# Minibinder replacements against phosphoribosyl-AMP cyclohydrolase

The target is a bacterial phosphoribosyl-AMP cyclohydrolase: MEFVNQLKFNEQGLIPAIIQEQSTGRVLMMAWMNRESLIKTIETGKTWFWSRSRKKLWMKGETSGHVQIVKNIAFDCDADTLLIQVEQIGPACHEGYKSCFFRSLGPDGKNLTITEERMVNPKDVYGQ

The starting binder: GGGGANMSFEERQAELRRLTNLFMEYHPELKKQNKSESPEVRALLEEVREALRKVDLFDPKAFAEQAAKLKAALAKIKAILAAQ

Folding the sequences together gives this model.
Amino acid sequence: MEFVNQLKFNEQGLIPAIIQEQSTGRVLMMAWMNRESLIKTIETGKTWFWSRSRKKLWMKGETSGHVQIVKNIAFDCDADTLLIQVEQIGPACHEGYKSCFFRSLGPDGKNLTITEERMVNPKDVYGQ
Amino acid sequence: GGGGANMSFEERQAELRRLTNLFMEYHPELKKQNKSESPEVRALLEEVREALRKVDLFDPKAFAEQAAKLKAALAKIKAILAAQ
């Protein structure tokens, strides 16, 4: 409660959360939280997010089992961005990659590469 | 059962990890065996989803309740995968 009151949510009542795997330092994903999803994250020890398009809370991994166990919650100097360190069960990306940031633009500014191997086939986990 | 509420925080984290790893093992197998569309399996998958949403690492009694539901659903899924 006290922690949440220090944060600066935007005009839609949202704050971006950067999710980092604690053991490797790898950034896994970014998603939006509102006050309620952040409180559920703090209270349950598992990440909860707000879907702007579906206007619903959702728990990361509720369909797949790819749960994110909270290890630490920090915020930036302006208090308008969260950094949440987690233990990631399975891949974070619904495309089956460890990180949602699996495509990279090369130093030539032209070529995209997939920089990770797919851990799971999304058709086997998320259905059709 | 009765001992589940006495688990430490670390033990609850490990148990959640174990149960989610089982789900990650079983869930794709349902699709591969063409068993994912039955009403029974769909209901079991929803039971898994609801238990995962409700499990609370900071409430030992709530954790024990949801972990038990998750275990029961996963056991039924395992039996379905082993059938035929």

All structures and binding outcomes here are computed predictions, not measurements.

## 1. M24R

Predicted binding is weaker with M24R than for the parent, the best design so far, which here is the starting binder. M24, in binder helix 1, lies against target H66, I89 and G90. The mutant cannot be placed reliably on the target, so its contacts offer no explanation. Methionine stays.

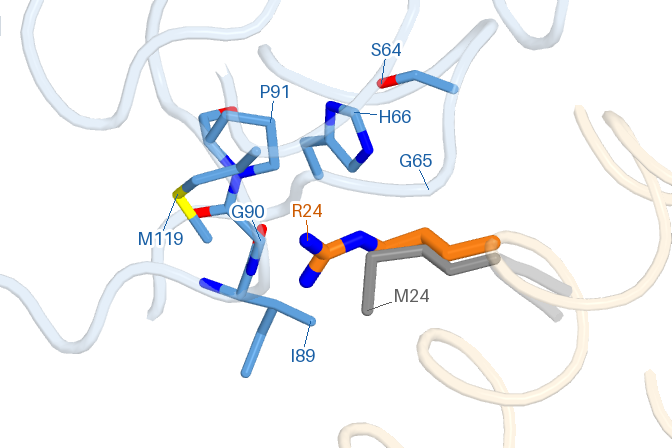
M24R overlaid on the parent's pose near target H66, I89 and G90, with the old side chain gray, the new one orange and target residues blue. Throughout, dashed lines are the polar contacts of just the one model drawn; the discussion ignores those that don't recur across predictions.

## 2. D56N

D56N is predicted to be strongly beneficial and is carried forward. Like the aspartate, the asparagine rests against target T44 from the binder loop after helix 2, but it adds a hydrogen bond to the backbone of target E43. Binder Q13 also gains a hydrogen bond to target K71. The amide probably suits this spot because it can donate a hydrogen bond and brings no negative charge near the glutamate.

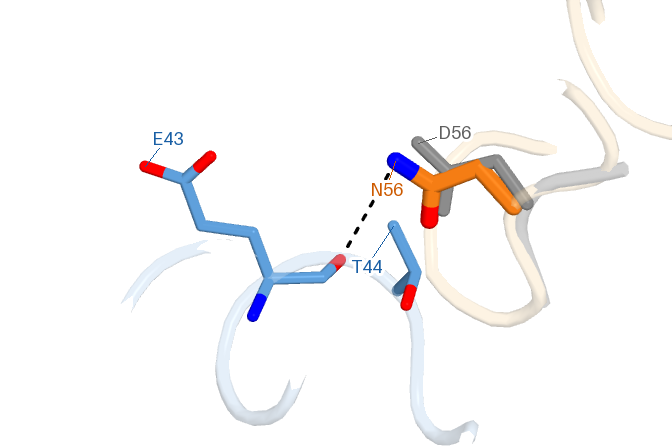
D56N beside target E43 and T44.

## 3. R17Q

With R17Q, predicted binding is weaker, and the parent is kept. In helix 1, R17 forms a salt bridge with target E87 and touches I89 on the same strand. Glutamine still reaches both, but offers E87 only a neutral hydrogen bond. New contacts from binder Q13 to target E87 and binder T20 to target I89 apparently do not make up for the lost charge pair.

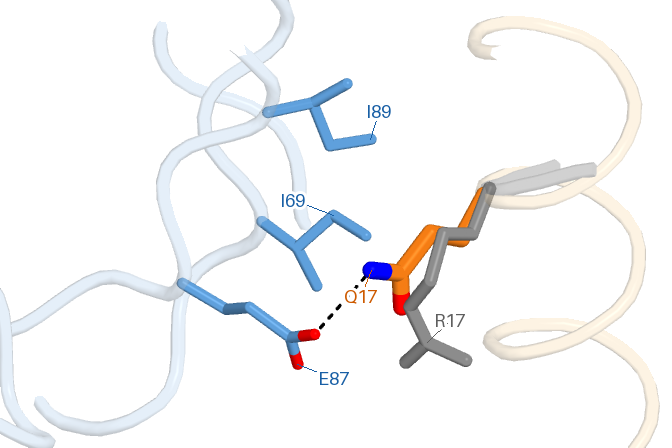
R17Q with target E87 and I89.

## 4. K31H

K31H is predicted to be neutral and is not adopted. The lysine, late in helix 1, touches target G127, whereas histidine touches target D124. This looks like an even trade at the edge of the site.

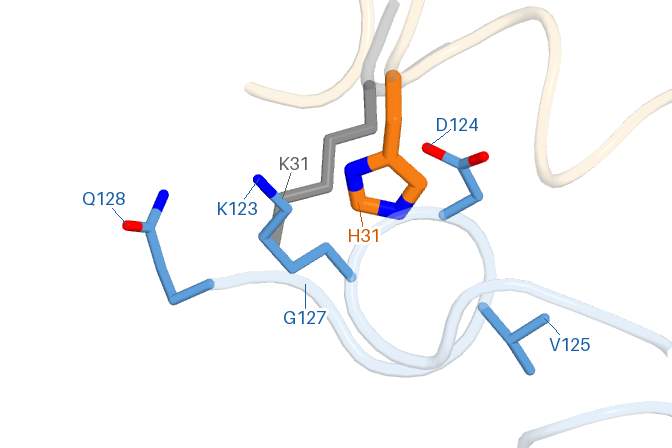
K31H near target D124 and G127.

## 5. M24R

On the parent containing N56, M24R gives stronger predicted binding and is retained. Arginine keeps methionine's contact with target H66, leaves I89 and G90, and reaches G65. Its long, polar-tipped side chain may suit this target loop, though no new salt bridge accounts for the gain. Only D56N separates this mutant from the first, so N56 may secure a pose in which arginine can help.

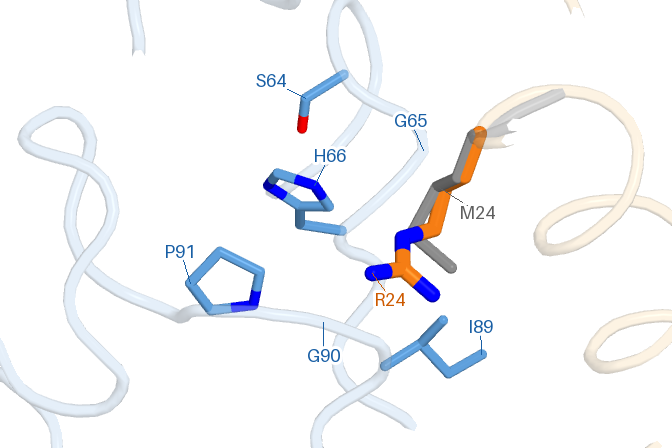
M24R among target G65, H66, I89 and G90.

## 6. Q13E

Q13E is predicted to be beneficial, and the mutant becomes the parent. This helix 1 position stays against target I69, while its hydrogen bond to target K71 becomes a salt bridge. Glutamate is close to glutamine in shape, so the gain most likely comes from complementing the lysine's charge.

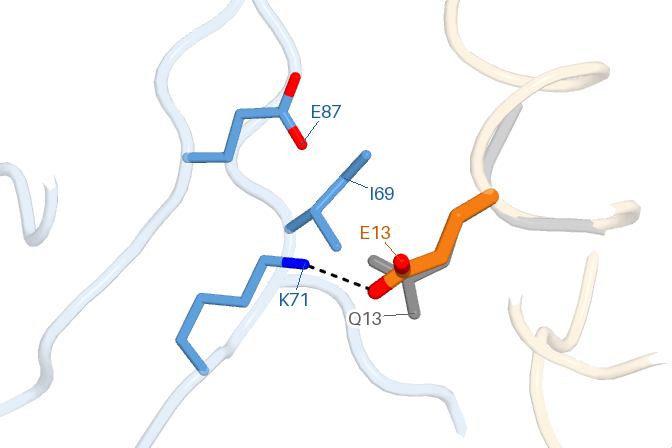
Q13E with target I69 and K71.

## 7. L52I

Predicted binding weakens with L52I, so leucine stays. The backbone hydrogen bond from this helix 2 position to target K46 survives, but the side chain shifts from target E62 to M59. Binder R49 loses its salt bridge with E62 and touches target T63 instead, and binder T20 leaves target I89. Branching nearer the backbone may disturb the fit, at a cost that a new hydrogen bond from binder R24 to target H66 does not cover.

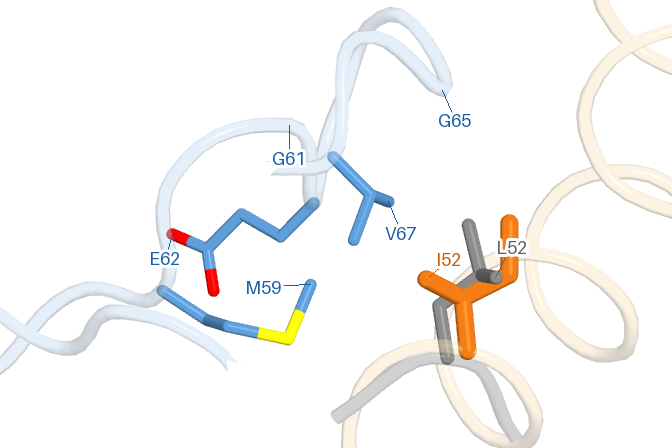
L52I near target M59 and E62.

## 8. F23Y

F23Y leaves predicted binding about the same, and the parent stands. In helix 1, F23 lies along target loop residues S64 and G65. Tyrosine keeps these contacts and hydrogen-bonds to the backbone of target T63. That bond may merely replace one with water.

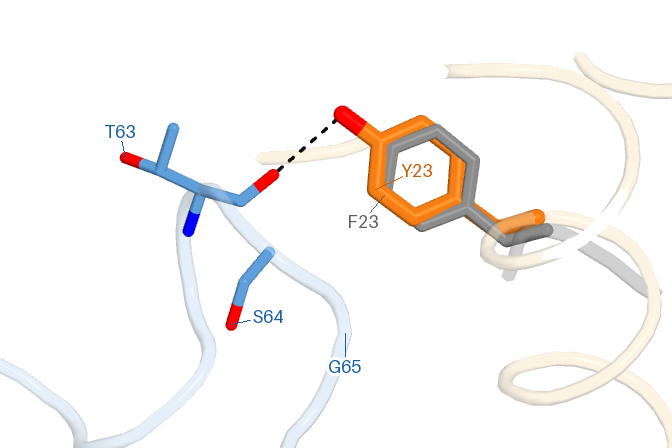
F23Y along target T63, S64 and G65.

## 9. T20S + F58K

Together, T20S + F58K give stronger predicted binding, and both are carried forward. In helix 1, the smaller serine keeps threonine's contact with target I89 but loses V67. In the binder loop, F58 rested on target T44 and G45, whereas lysine lies against target E43 and hydrogen-bonds to the backbone of I42. Binder R24 also reaches target G90, and binder H27 bonds to the target T63 backbone. A positive charge plausibly suits the acidic end of this target helix, but neither replacement can be credited separately.

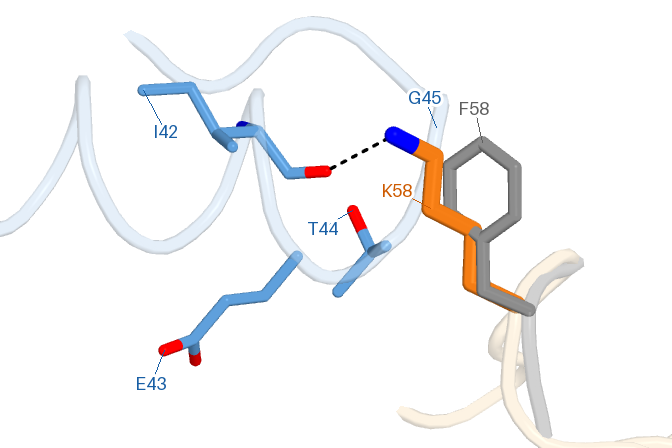
F58K beside target I42, E43, T44 and G45.

## 10. K31N + K58N

The pair K31N + K58N is predicted to be neutral and is set aside. In this parent, K31 hydrogen-bonds to the backbone of target K123 and G127, while N31 bonds to that of D124. In the loop, N58 keeps the bond to target I42 and adds one to the E43 backbone. Elsewhere, binder V55 loses side-chain contact with target K46, and binder R17 nears the like-charged target K71. Hydrogen bonding may matter more than charge at these positions, although opposing effects could be cancelling.

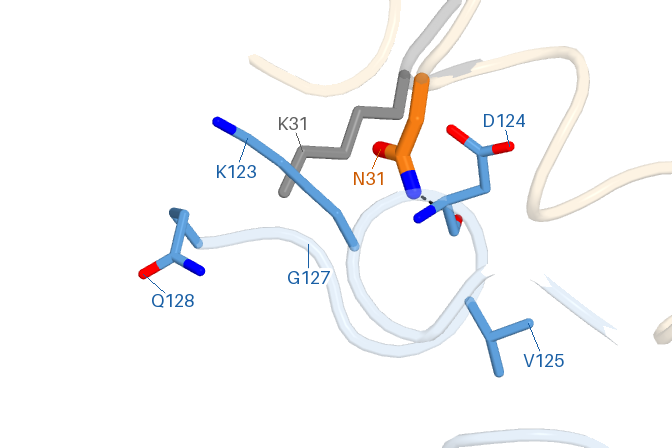
K31N near target K123, D124 and G127.

## 11. R53F + L57H

Predicted binding is much weaker for R53F + L57H, and neither is kept. In helix 2, phenylalanine still touches target W48 and E62 and adds M59, but arginine's salt bridge with E62 and backbone bond to target K46 disappear. In the binder loop, histidine keeps contact with target G45 but loses leucine's contact with I69 and its backbone bond to T44. Binder R49 also loses its salt bridge with E62. These losses probably loosen the interface, but the blame cannot be divided.

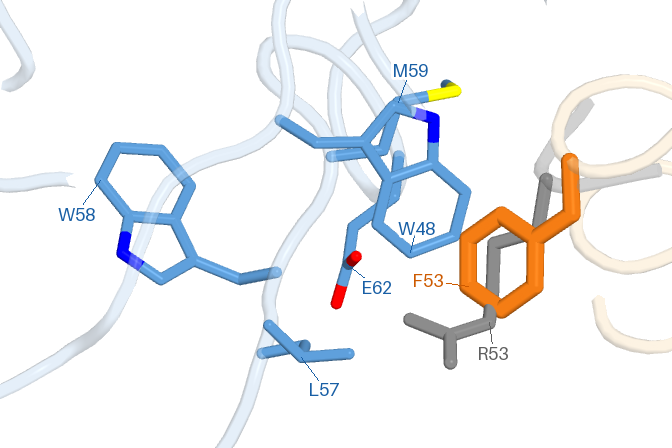
R53F with target W48, M59 and E62.

## 12. R24F + K32N

R24F + K32N is predicted to be deleterious, leaving the parent in place. In helix 1, phenylalanine keeps target H66 and G90 but trades G65 for P91. K32 only grazes target D124, and asparagine makes no lasting contact. Binder L16 also leaves target K46, and binder R17 approaches target K71. Position 24 is more involved in the interface, making it the likelier cause, though it is not isolated.

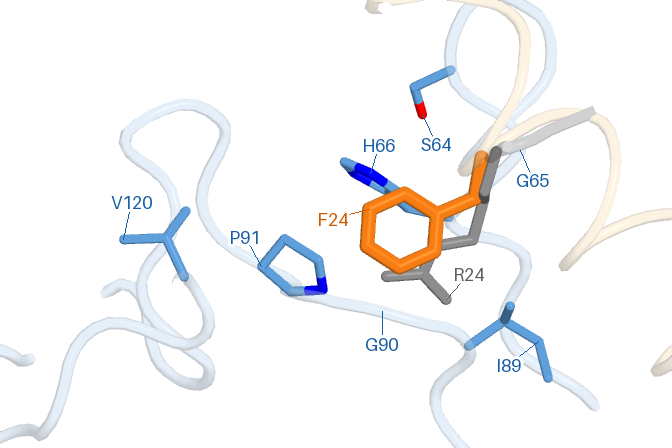
R24F among target G65, H66, G90 and P91.

## 13. F23L

Predicted binding is essentially unchanged by F23L, which is not adopted. In this parent F23 covers target T63, S64 and G65, and leucine misses only T63. Together with the tyrosine result, this suggests that a sizeable nonpolar surface suffices, with or without a ring.

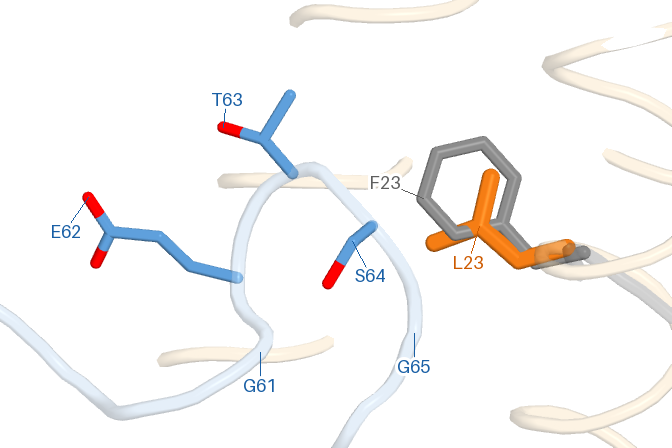
F23L along target T63, S64 and G65.

## 14. R24D + K31E

With R24D + K31E, predicted binding is weaker, and both are dropped. The short aspartate hydrogen-bonds to target H66 but no longer reaches G65 or G90. Glutamate at 31 loses the bonds to the target K123 and G127 backbone and puts a negative charge against target D124. Binder H27 gains a bond to the target V125 backbone, while binder R17 nears target K71. Lost reach, charge repulsion or both could be responsible.

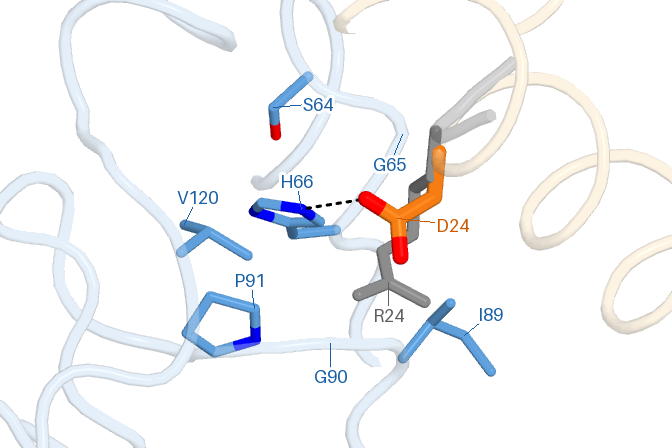
R24D near target G65, H66 and G90.

## 15. N21K

N21K is predicted to be deleterious, so asparagine remains. From helix 1, N21 only brushes target I89, and lysine makes fuller contact. However, binder R24 loses target G65, and binder R17 moves close to target K71, although binder S20 gains target V67. A further positive charge between R17 and R24 may push these arginines out of position.

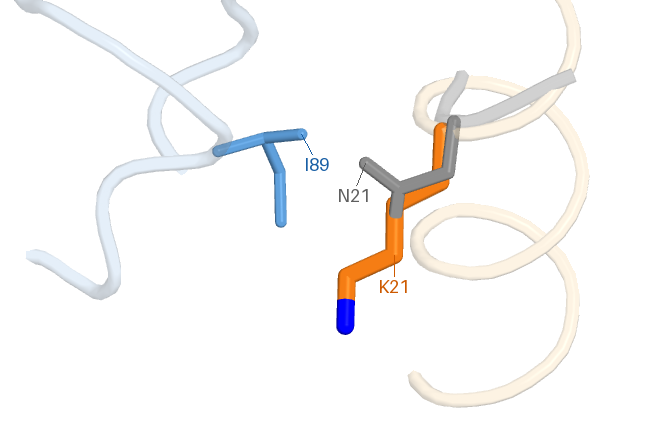
N21K beside target I89.

## 16. L57F

L57F makes predicted binding much weaker and is not kept. In the binder loop, phenylalanine preserves the backbone bond to target T44 and the contacts with G45 and I69, and adds K46. The only loss is the distant bond from binder H27 to target T63, so the contacts hardly explain the size of the drop. A rigid ring may fit poorly here, which would also be consistent with the mutant containing L57H.

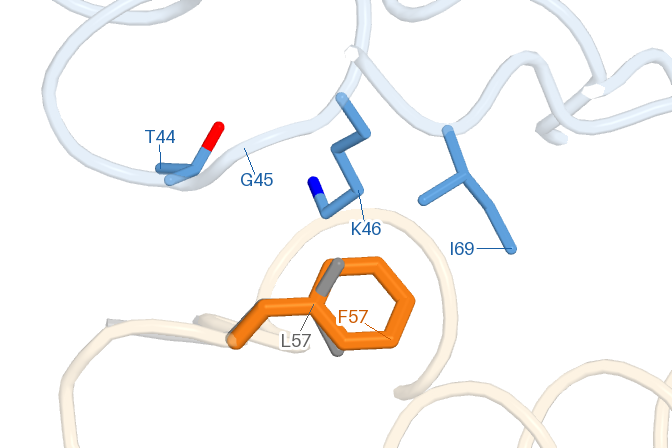
L57F among target T44, G45, K46 and I69.

## Best design

The best design carries Q13E + T20S + M24R + D56N + F58K: GGGGANMSFEEREAELRRLSNLFREYHPELKKQNKSESPEVRALLEEVREALRKVNLKDPKAFAEQAAKLKAALAKIKAILAAQ

Its predicted binding is much stronger than that of the starting binder, and its interface is modelled with confidence.

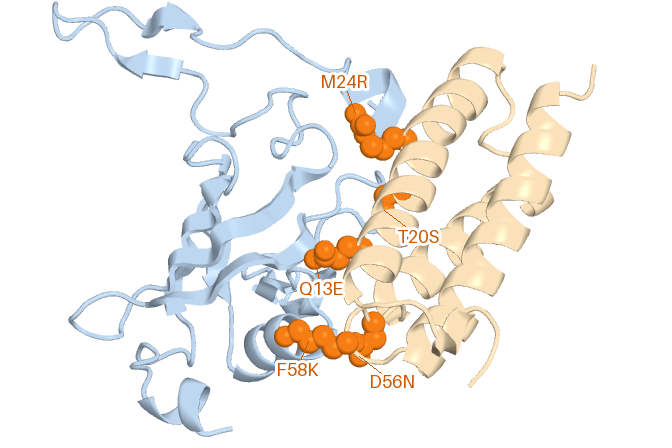
The final complex, with the target pale blue, the binder pale orange and side chains that differ from the start as orange spheres.

## What the target wants

The predictions favor matched charges: binder E13 facing target K71, R17 facing target E87, and R49 and R53 facing target E62. Along target residues 42–46, they favor a binder loop that makes backbone hydrogen bonds, with asparagine rather than aspartate at 56, leucine at 57 and a polar donor such as lysine or asparagine at 58.

Elsewhere on the binder, leucine is preferred at 52, and arginine at 24 is favored with N56 present. Position 23 accepts phenylalanine, tyrosine or leucine, and position 31 tolerates several polar side chains. Serine at 20 is supported only alongside K58.

The predictions disfavor glutamine at 17, lysine at 21, isoleucine at 52 and especially phenylalanine at 57. Phenylalanine or aspartate at 24, asparagine at 32, glutamate at 31, phenylalanine at 53 and histidine at 57 also warrant caution, though each appears only in a double mutant.